Interviewer: The target is a lectin from Didymodactylos carnosus: MQELHVNGTPTNCILNQGDVISLDCLGDQRTEFRWLDGFTVNGDVSLLRDPSSTGTKWRVWSHPGSCSISLESLGHIPGKKWLHGNAQDGTVRLEATSANHPDTKWSVVLTDGRYSFFSQSSVAGDKRWLDGVTISGKVVLQPAIQGYSGTQWNVVFR

The starting minibinder is: QRRKIDEKIRSYAGFIEEAKQLLAAQRKQASSLNDAHAKDLMKDLREYIKFLRKKLAKAKRKKRR

Modelled complex:
Amino acid sequence: MQELHVNGTPTNCILNQGDVISLDCLGDQRTEFRWLDGFTVNGDVSLLRDPSSTGTKWRVWSHPGSCSISLESLGHIPGKKWLHGNAQDGTVRLEATSANHPDTKWSVVLTDGRYSFFSQSSVAGDKRWLDGVTISGKVVLQPAIQGYSGTQWNVVFR
Amino acid sequence: QRRKIDEKIRSYAGFIEEAKQLLAAQRKQASSLNDAHAKDLMKDLREYIKFLRKKLAKAKRKKRR
């Protein structure tokens, strides 16, 4: 068995370079809006009812010396692909920047099998937790996990 | 309005408490598991708490006017 090395990034991070995942929002409103989707044509990010769309598949990009990640939407049409967060206004979109842009970088918290994603956005702000609003399908950043059930996600490895 | 300021003060205090609890949990994990992961997250949470404390202080100053 060959040992795998990913540009100096530890292989025992919670999410690792090259992982392909779908994110199933654990918001407590029972609706059909569950799966994080990035529409690469216009950069819209929302929740969809099922993970069949290519935009519901995300490639993990690691960063040297760090367990932080960037997420690339694998949406079929080339375009805006990097999940961005803005900590000031809480907007979440795809942008065409790069995996190395601070707004595309996320810290990962794993608690009792539930994943939360903390934005490393360079914009000063208090909204940092990736939240899916399962009643509406909107995706935003929130200032806390507690009180925002959609800031907890189930991760399905592909 | 004053009601909005009071809500902001309560909110930031709550956000700070959650971040502190997460930071304490990560310190516990750092001794037993992925030190690199815990170190990165602890750094982020400390900076976040620092930012939230600045916002709380600003809101408290506004309340006194």
């Amino acid at each position: 068995m060959q040992e795998l090395h990913v540009n100096g990034t530890p292989t025992n991070c919670i999410l690792n370079q090259g992982d392909v995942i779908s994110l199933d929002c654990l918001g407590d409103q029972r609706t059909e809006f569950r799966w994080l989707d990035g529409f690469t044509v216009n950069g819209d990010v929302s929740l969809l009812r099922d993970p069949s769309s290519t935009g519901t598949k995300w490639r993990v990009w690691s960063h040297p010396g760090s367990c932080s990640i960037s997420l690339e939407s694998l949406g079929h049409i080339p375009g805006k692909k990097w999940l961005h967060g803005n900590a000031q206004d809480g907007t979440v979109r795809l942008e065409a920047t790069s995996a190395n842009h601070p707004d595309t970088k996320w810290s990962v918290v794993l608690t009792d099998g539930r994943y939360s994603f903390f934005s490393q956005s360079s914009v000063a702000g208090d909204k940092r937790w990736l939240d899916g609003v399962t009643i509406s399908g909107k995706v935003v950043l929130q200032p806390a996990i507690q009180g925002y059930s959609g800031t907890q996600w189930n991760v399905v490895f592909r | 309005q004053r009601r909005k300021i009071d809500e902001k003060i309560r909110s930031y205090a709550g956000f700070i408490e959650e971040a502190k609890q997460l930071l304490a949990a990560q310190r516990k994990q750092a001794s037993s598991l992925n030190d690199a992961h815990a170190k990165d997250l602890m750094k982020d949470l400390r900076e976040y708490i620092k930012f939230l404390r600045k916002k709380l202080a600003k809101a408290k100053r506004k309340k006194r006017r």

Designer: All structures and binding effects here come from computation rather than measurement.

Interviewer: Tell me what Y48R/F51P does to predicted affinity.

Designer: It lowers it sharply. In the binder's second helix, Tyr48 lies against the target's Phe118, Asp126 and Arg128 and hydrogen-bonds to the backbone of Asp126 and Pro143. Binder Phe51 covers target Ala124, Gly125 and Asp126. The mutant has no reliable placement. Arginine might repel Arg128 and proline might distort the helix, but their effects can't be separated.

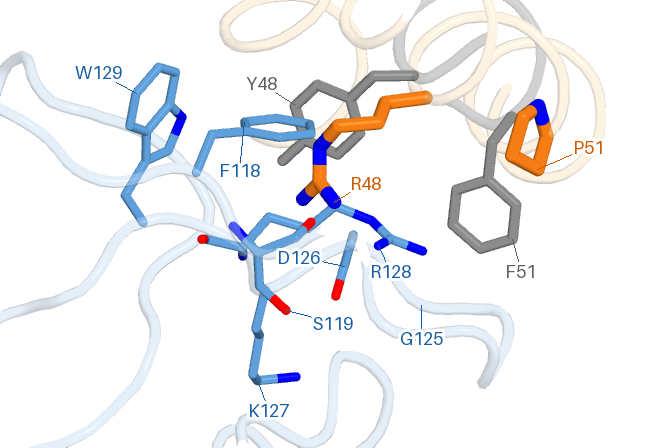
Y48R/F51P overlaid on the earlier pose near target Phe118, Asp126 and Arg128, with old side chains gray, new ones orange and target residues blue. In every panel, a dashed line is a polar contact in that particular model; the text counts only contacts that most of the models share.

Interviewer: Is Y12A/D44E tolerated without loss of predicted affinity?

Designer: No, much is lost. Tyr12, in the binder's first helix, hydrogen-bonds to target Asp126, while Asp44, in the second, bonds to target Ser107 and Gln120. Alanine removes the hydroxyl and ring, and glutamate pushes the acid farther out. Either could explain why no convincing complex emerges.

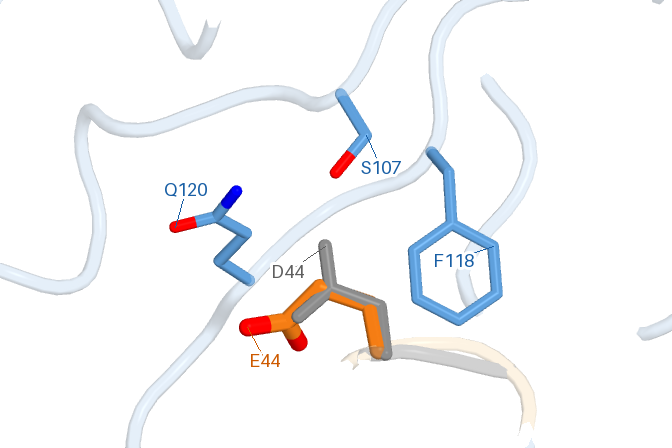
D44E beside target Ser107, Phe118 and Gln120.

Interviewer: Would you keep the F51S mutant or drop it?

Designer: Drop it; predicted binding suffers, and its position becomes uncertain. Serine is probably too small to replace the ring covering the target's Ala124 to Asp126 loop.

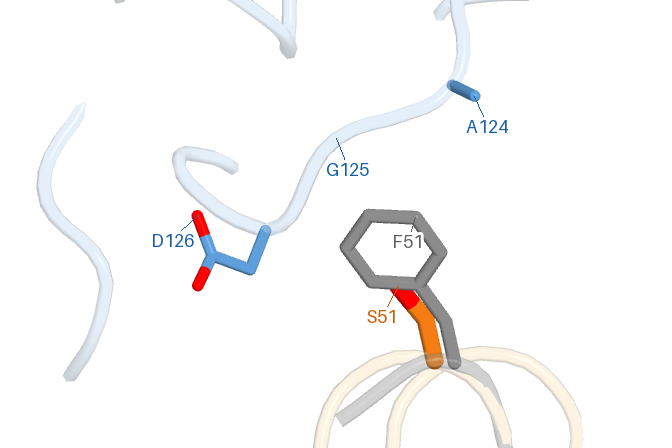
F51S beside target Ala124, Gly125 and Asp126.

Interviewer: What does D40N do to affinity?

Designer: It lowers predicted affinity greatly. Asp40, in the binder's second helix, hydrogen-bonds to target Ser66 and the backbone of Cys67. Asparagine is similar in size but neutral, and swaps an acceptor oxygen for a donor group. That may upset the bonding, though there is no dependable pose to confirm it.

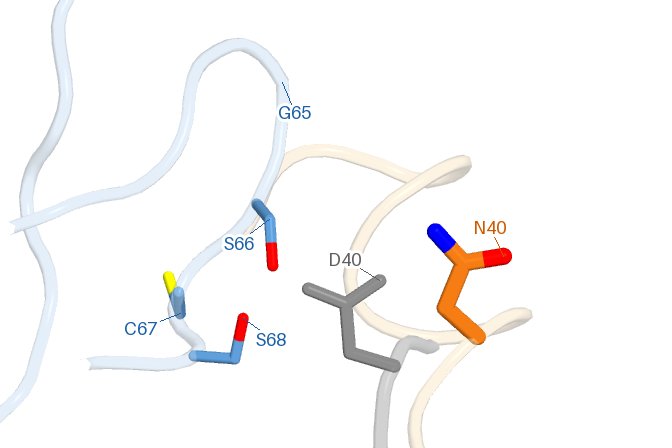
D40N near target Ser66 and Cys67.

Interviewer: Is E18I/L41M tolerated?

Designer: No, predicted affinity falls steeply and the binder finds no clear position. Its first-helix Glu18 hydrogen-bonds to the backbone of target Ile145 and Gln146, which an isoleucine side chain cannot do. Its second-helix Leu41 touches target Val109, where the longer methionine may fit poorly. Neither edit can be blamed alone.

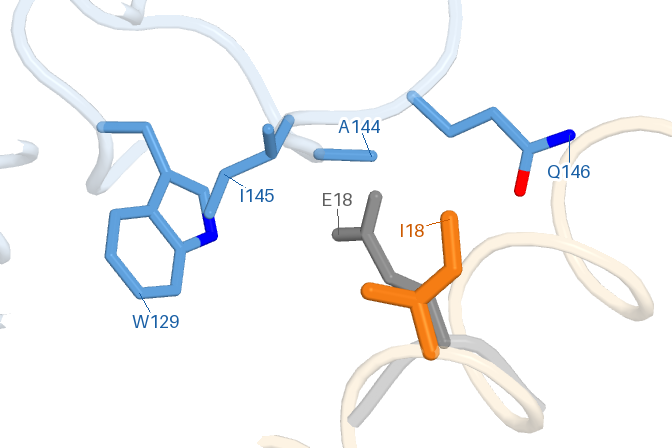
E18I near target Ala144, Ile145 and Gln146.

Interviewer: Keep or drop Y48K/F51M?

Designer: Drop it; modelled binding suffers badly, with no trustworthy pose. Flexible chains replace the binder's rings around target Asp126, presumably giving up flat contact surface. Lysine could also bring positive charge near target Arg128.

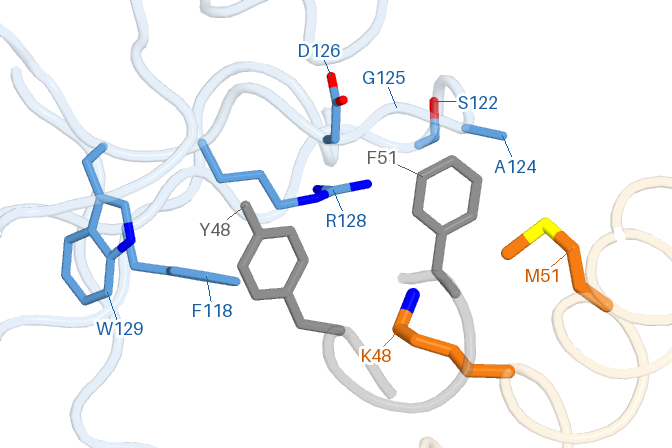
Y48K/F51M overlaid on the earlier pose near target Phe118, Asp126 and Arg128.

Interviewer: Tell me what Y12F/N34H does to affinity.

Designer: It is predicted to lower it drastically. Phenylalanine lacks the hydroxyl that binder Tyr12 offers target Asp126. Asn34, in the binder's loop, hydrogen-bonds to the backbone of target Asn12, and the bulkier histidine may not manage that. The placement is unresolved, and either edit could be responsible.

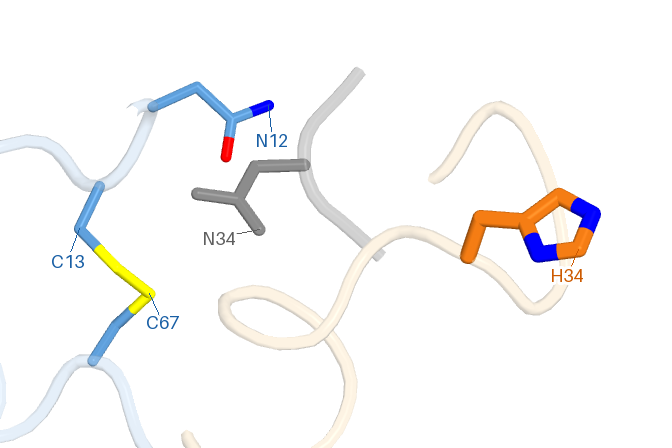
N34H overlaid on the earlier pose near target Asn12, Cys13 and Cys67.

Interviewer: Is L22W tolerated without loss of affinity?

Designer: No, predicted affinity is lost. Leu22, in the binder's first helix, rests against target Trp129. Tryptophan may be too bulky there, although the mutant's pose is too uncertain to show a clash.

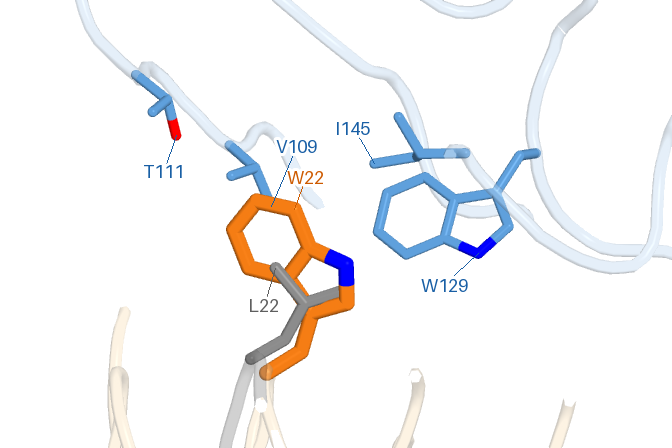
L22W near target Trp129 and Ile145.

Interviewer: Would you keep F15W or drop it?

Designer: Keep it; predicted binding improves greatly, making this the current lead. Binder Phe15, in the first helix, sits against target Pro143 and Ala144, and tryptophan keeps those partners. Its broader ring plausibly covers them better, but the contacts alone don't explain so large a gain.

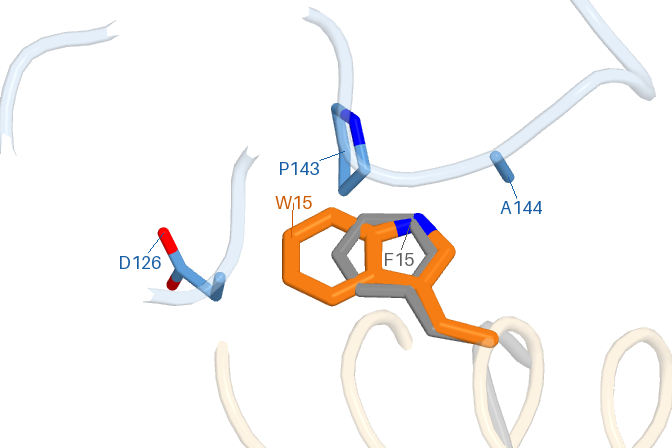
F15W near target Asp126, Pro143 and Ala144.

Interviewer: What does E18D do to the current lead's affinity?

Designer: It lowers it sharply in the prediction, leaving no credible pose. Aspartate keeps the charge of binder Glu18 but is one carbon shorter. It probably cannot reach the backbone of target Ile145 and Gln146, so charge alone seems insufficient.

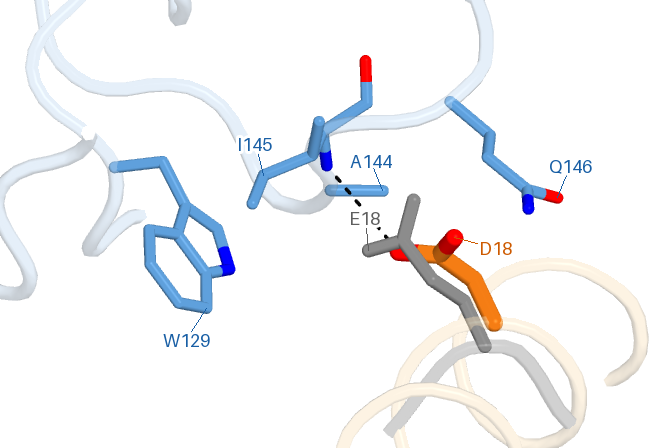
E18D near target Ala144, Ile145 and Gln146.

Interviewer: Is D35N tolerated?

Designer: Yes, with predicted affinity about unchanged. Asp35, in the binder's loop, has no lasting target contact, and asparagine only grazes target Asn12 and Cys67. This peripheral charge seems to matter little. The current lead retains Asp35.

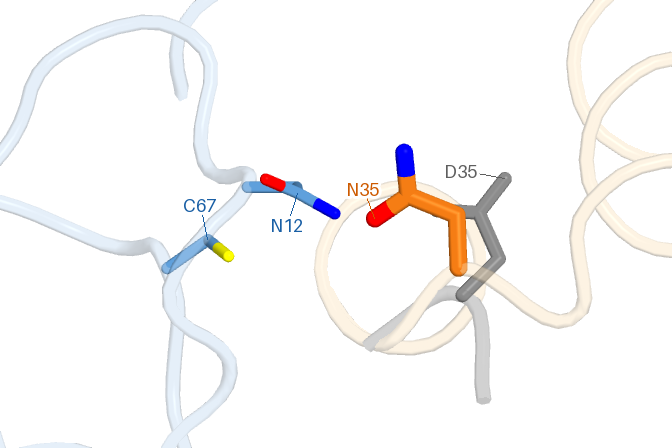
D35N near target Asn12 and Cys67.

Interviewer: Keep or drop Y48W?

Designer: Keep it; predicted binding improves, and it joins F15W in the current lead. Tryptophan still meets target Phe118, Asp126 and Arg128, but gives up tyrosine's backbone hydrogen bonds. Elsewhere, binder His37 gains contact with target Cys13 and a bond to the Ile14 backbone, and binder Asp40 settles against target Cys67. Binder Asp44 loses touch with target Phe118, and binder Phe51 with target Ala124. I infer that a broad ring, perhaps reseating the helix, matters more here than the hydroxyl.

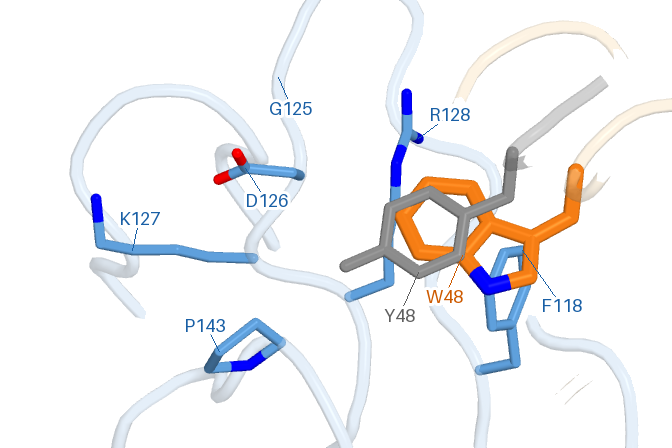
Y48W beside target Phe118, Asp126 and Arg128.

Interviewer: Tell me what L41V/F51Y does to affinity.

Designer: It raises predicted affinity, so both edits enter the current lead. Binder Val41 keeps the contact with target Val109. Binder Tyr51 still covers target Gly125 and Asp126, and adds hydrogen bonds to Asp126 and the Gly125 backbone. Binder Leu22 now reaches target Ile145, and binder Gln26 bonds to the backbone of target Leu110. The new hydroxyl could help, as could the smaller valine letting the helices sit closer, but the gain belongs to the pair.

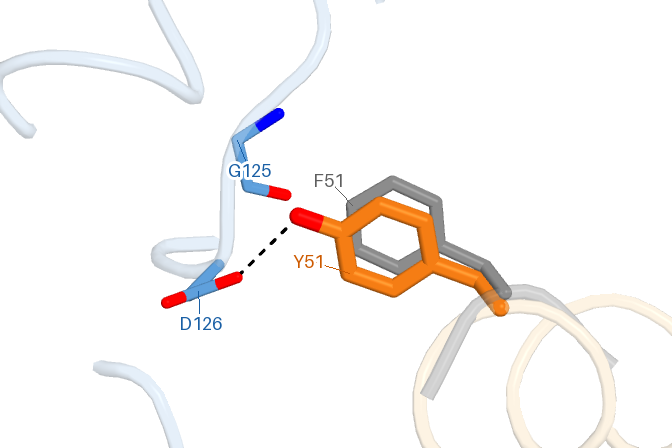
F51Y beside target Gly125 and Asp126.

Interviewer: Is H37N tolerated without loss of affinity?

Designer: Yes, predicted affinity stays about level. His37, in the binder's second helix, nestles among target Cys13, Ile14, Cys67 and Val108. Asparagine preserves its hydrogen bonds to the Ile14 and Val108 backbone, though packing against Val108 goes, as does binder Asp44's packing against target Ser107. Those bonds appear to matter more than the ring. The current lead retains His37.

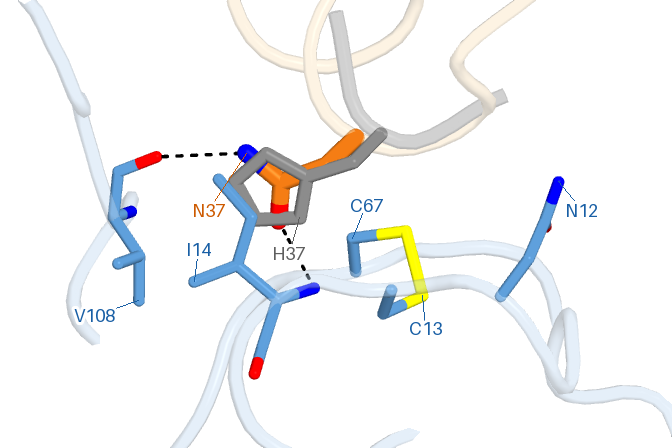
H37N among target Cys13, Ile14, Cys67 and Val108.

Interviewer: Would you keep D40S/W48F or drop it?

Designer: Drop it; predicted binding suffers. Binder Ser40 still touches target Ser66 but loses Cys67, backbone bond included. Binder Phe48 keeps tryptophan's partners with a smaller ring. Binder Asp44 and Leu45 gain some packing, but Tyr12 lets go of target Asp126, and Gln26 of target Leu110. Either edit might drive that shift.

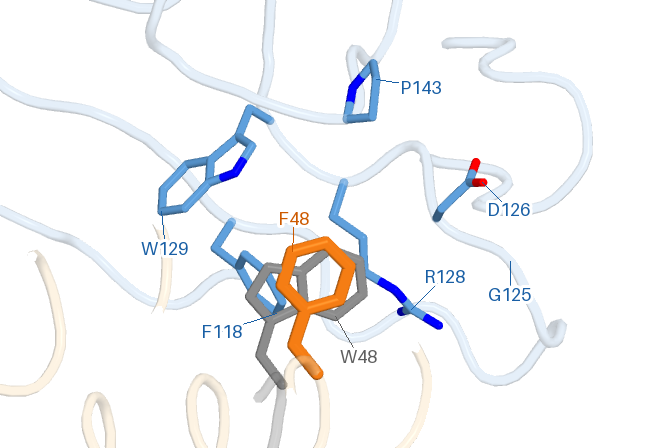
W48F beside target Phe118, Asp126 and Arg128.

Interviewer: What does D44V do to affinity?

Designer: It leaves predicted affinity roughly unchanged. Binder Asp44's hydrogen bonds to target Ser107 and Gln120 disappear, while valine touches Ser107 and Phe118. Nonpolar contact seems to compensate, so the acid looks dispensable. The current lead still retains it.

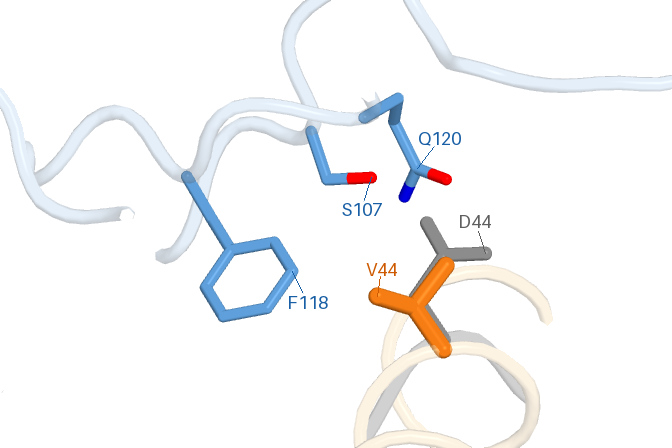
D44V beside target Ser107, Phe118 and Gln120.

Interviewer: Is W48F/R53K tolerated?

Designer: No, predicted affinity is lost. Position 53, in the binder's second helix, makes no persistent target contact as arginine or lysine. Phe48 keeps the same partners, and binder Asp44, Leu45 and Tyr51 gain packing. However, binder Tyr12 again releases target Asp126, and binder Leu22 loses target Ile145. Both mutants carrying W48F lose that Tyr12 contact, which points to the smaller ring, though W48F never appears alone.

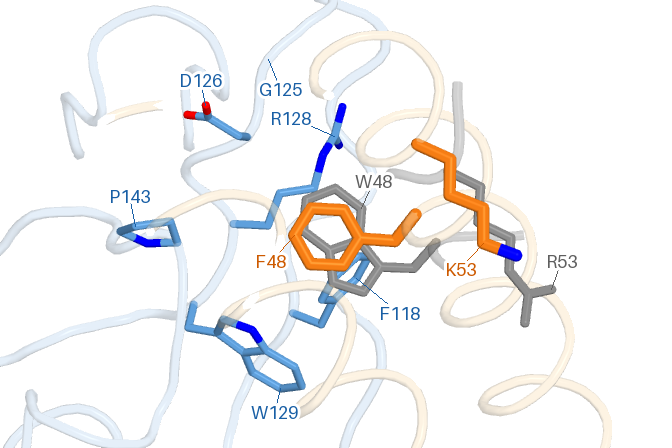
W48F/R53K, with binder position 48 near target Phe118, Asp126 and Arg128.

Interviewer: Which design comes out best overall?

Designer: The one carrying F15W/L41V/Y48W/F51Y, with a confidently modelled interface and far better predicted binding than the start: QRRKIDEKIRSYAGWIEEAKQLLAAQRKQASSLNDAHAKDVMKDLREWIKYLRKKLAKAKRKKRR

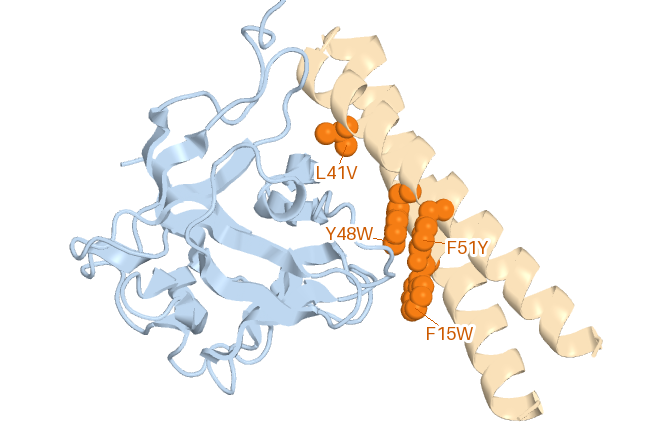
The whole final complex, with the target pale blue, the binder pale orange and side chains that differ from the start as orange spheres.

Interviewer: What does this target want from a binder?

Designer: The predictions favor aromatic side chains around the target's Asp126. That means tryptophan at binder position 15 against Pro143 and Ala144, tryptophan at 48 against Phe118 and Arg128, and tyrosines at 12 and 51 bonding to Asp126, though the tyrosines' hydroxyls are never tested in isolation.

They also favor polar groups that reach the target's backbone: binder Glu18 to Ile145 and Gln146, Asp40 to Cys67, and histidine or asparagine at 37 to Ile14 and Val108. Modest aliphatic side chains suit binder position 22, against Trp129, and 41, against Val109. Position 44 accepts aspartate or valine, and 35 aspartate or asparagine.

They disfavor shortening Glu18, neutralizing Asp40, putting tryptophan at 22 or serine at 51, and replacing the rings at 48 and 51 together with nonaromatic residues.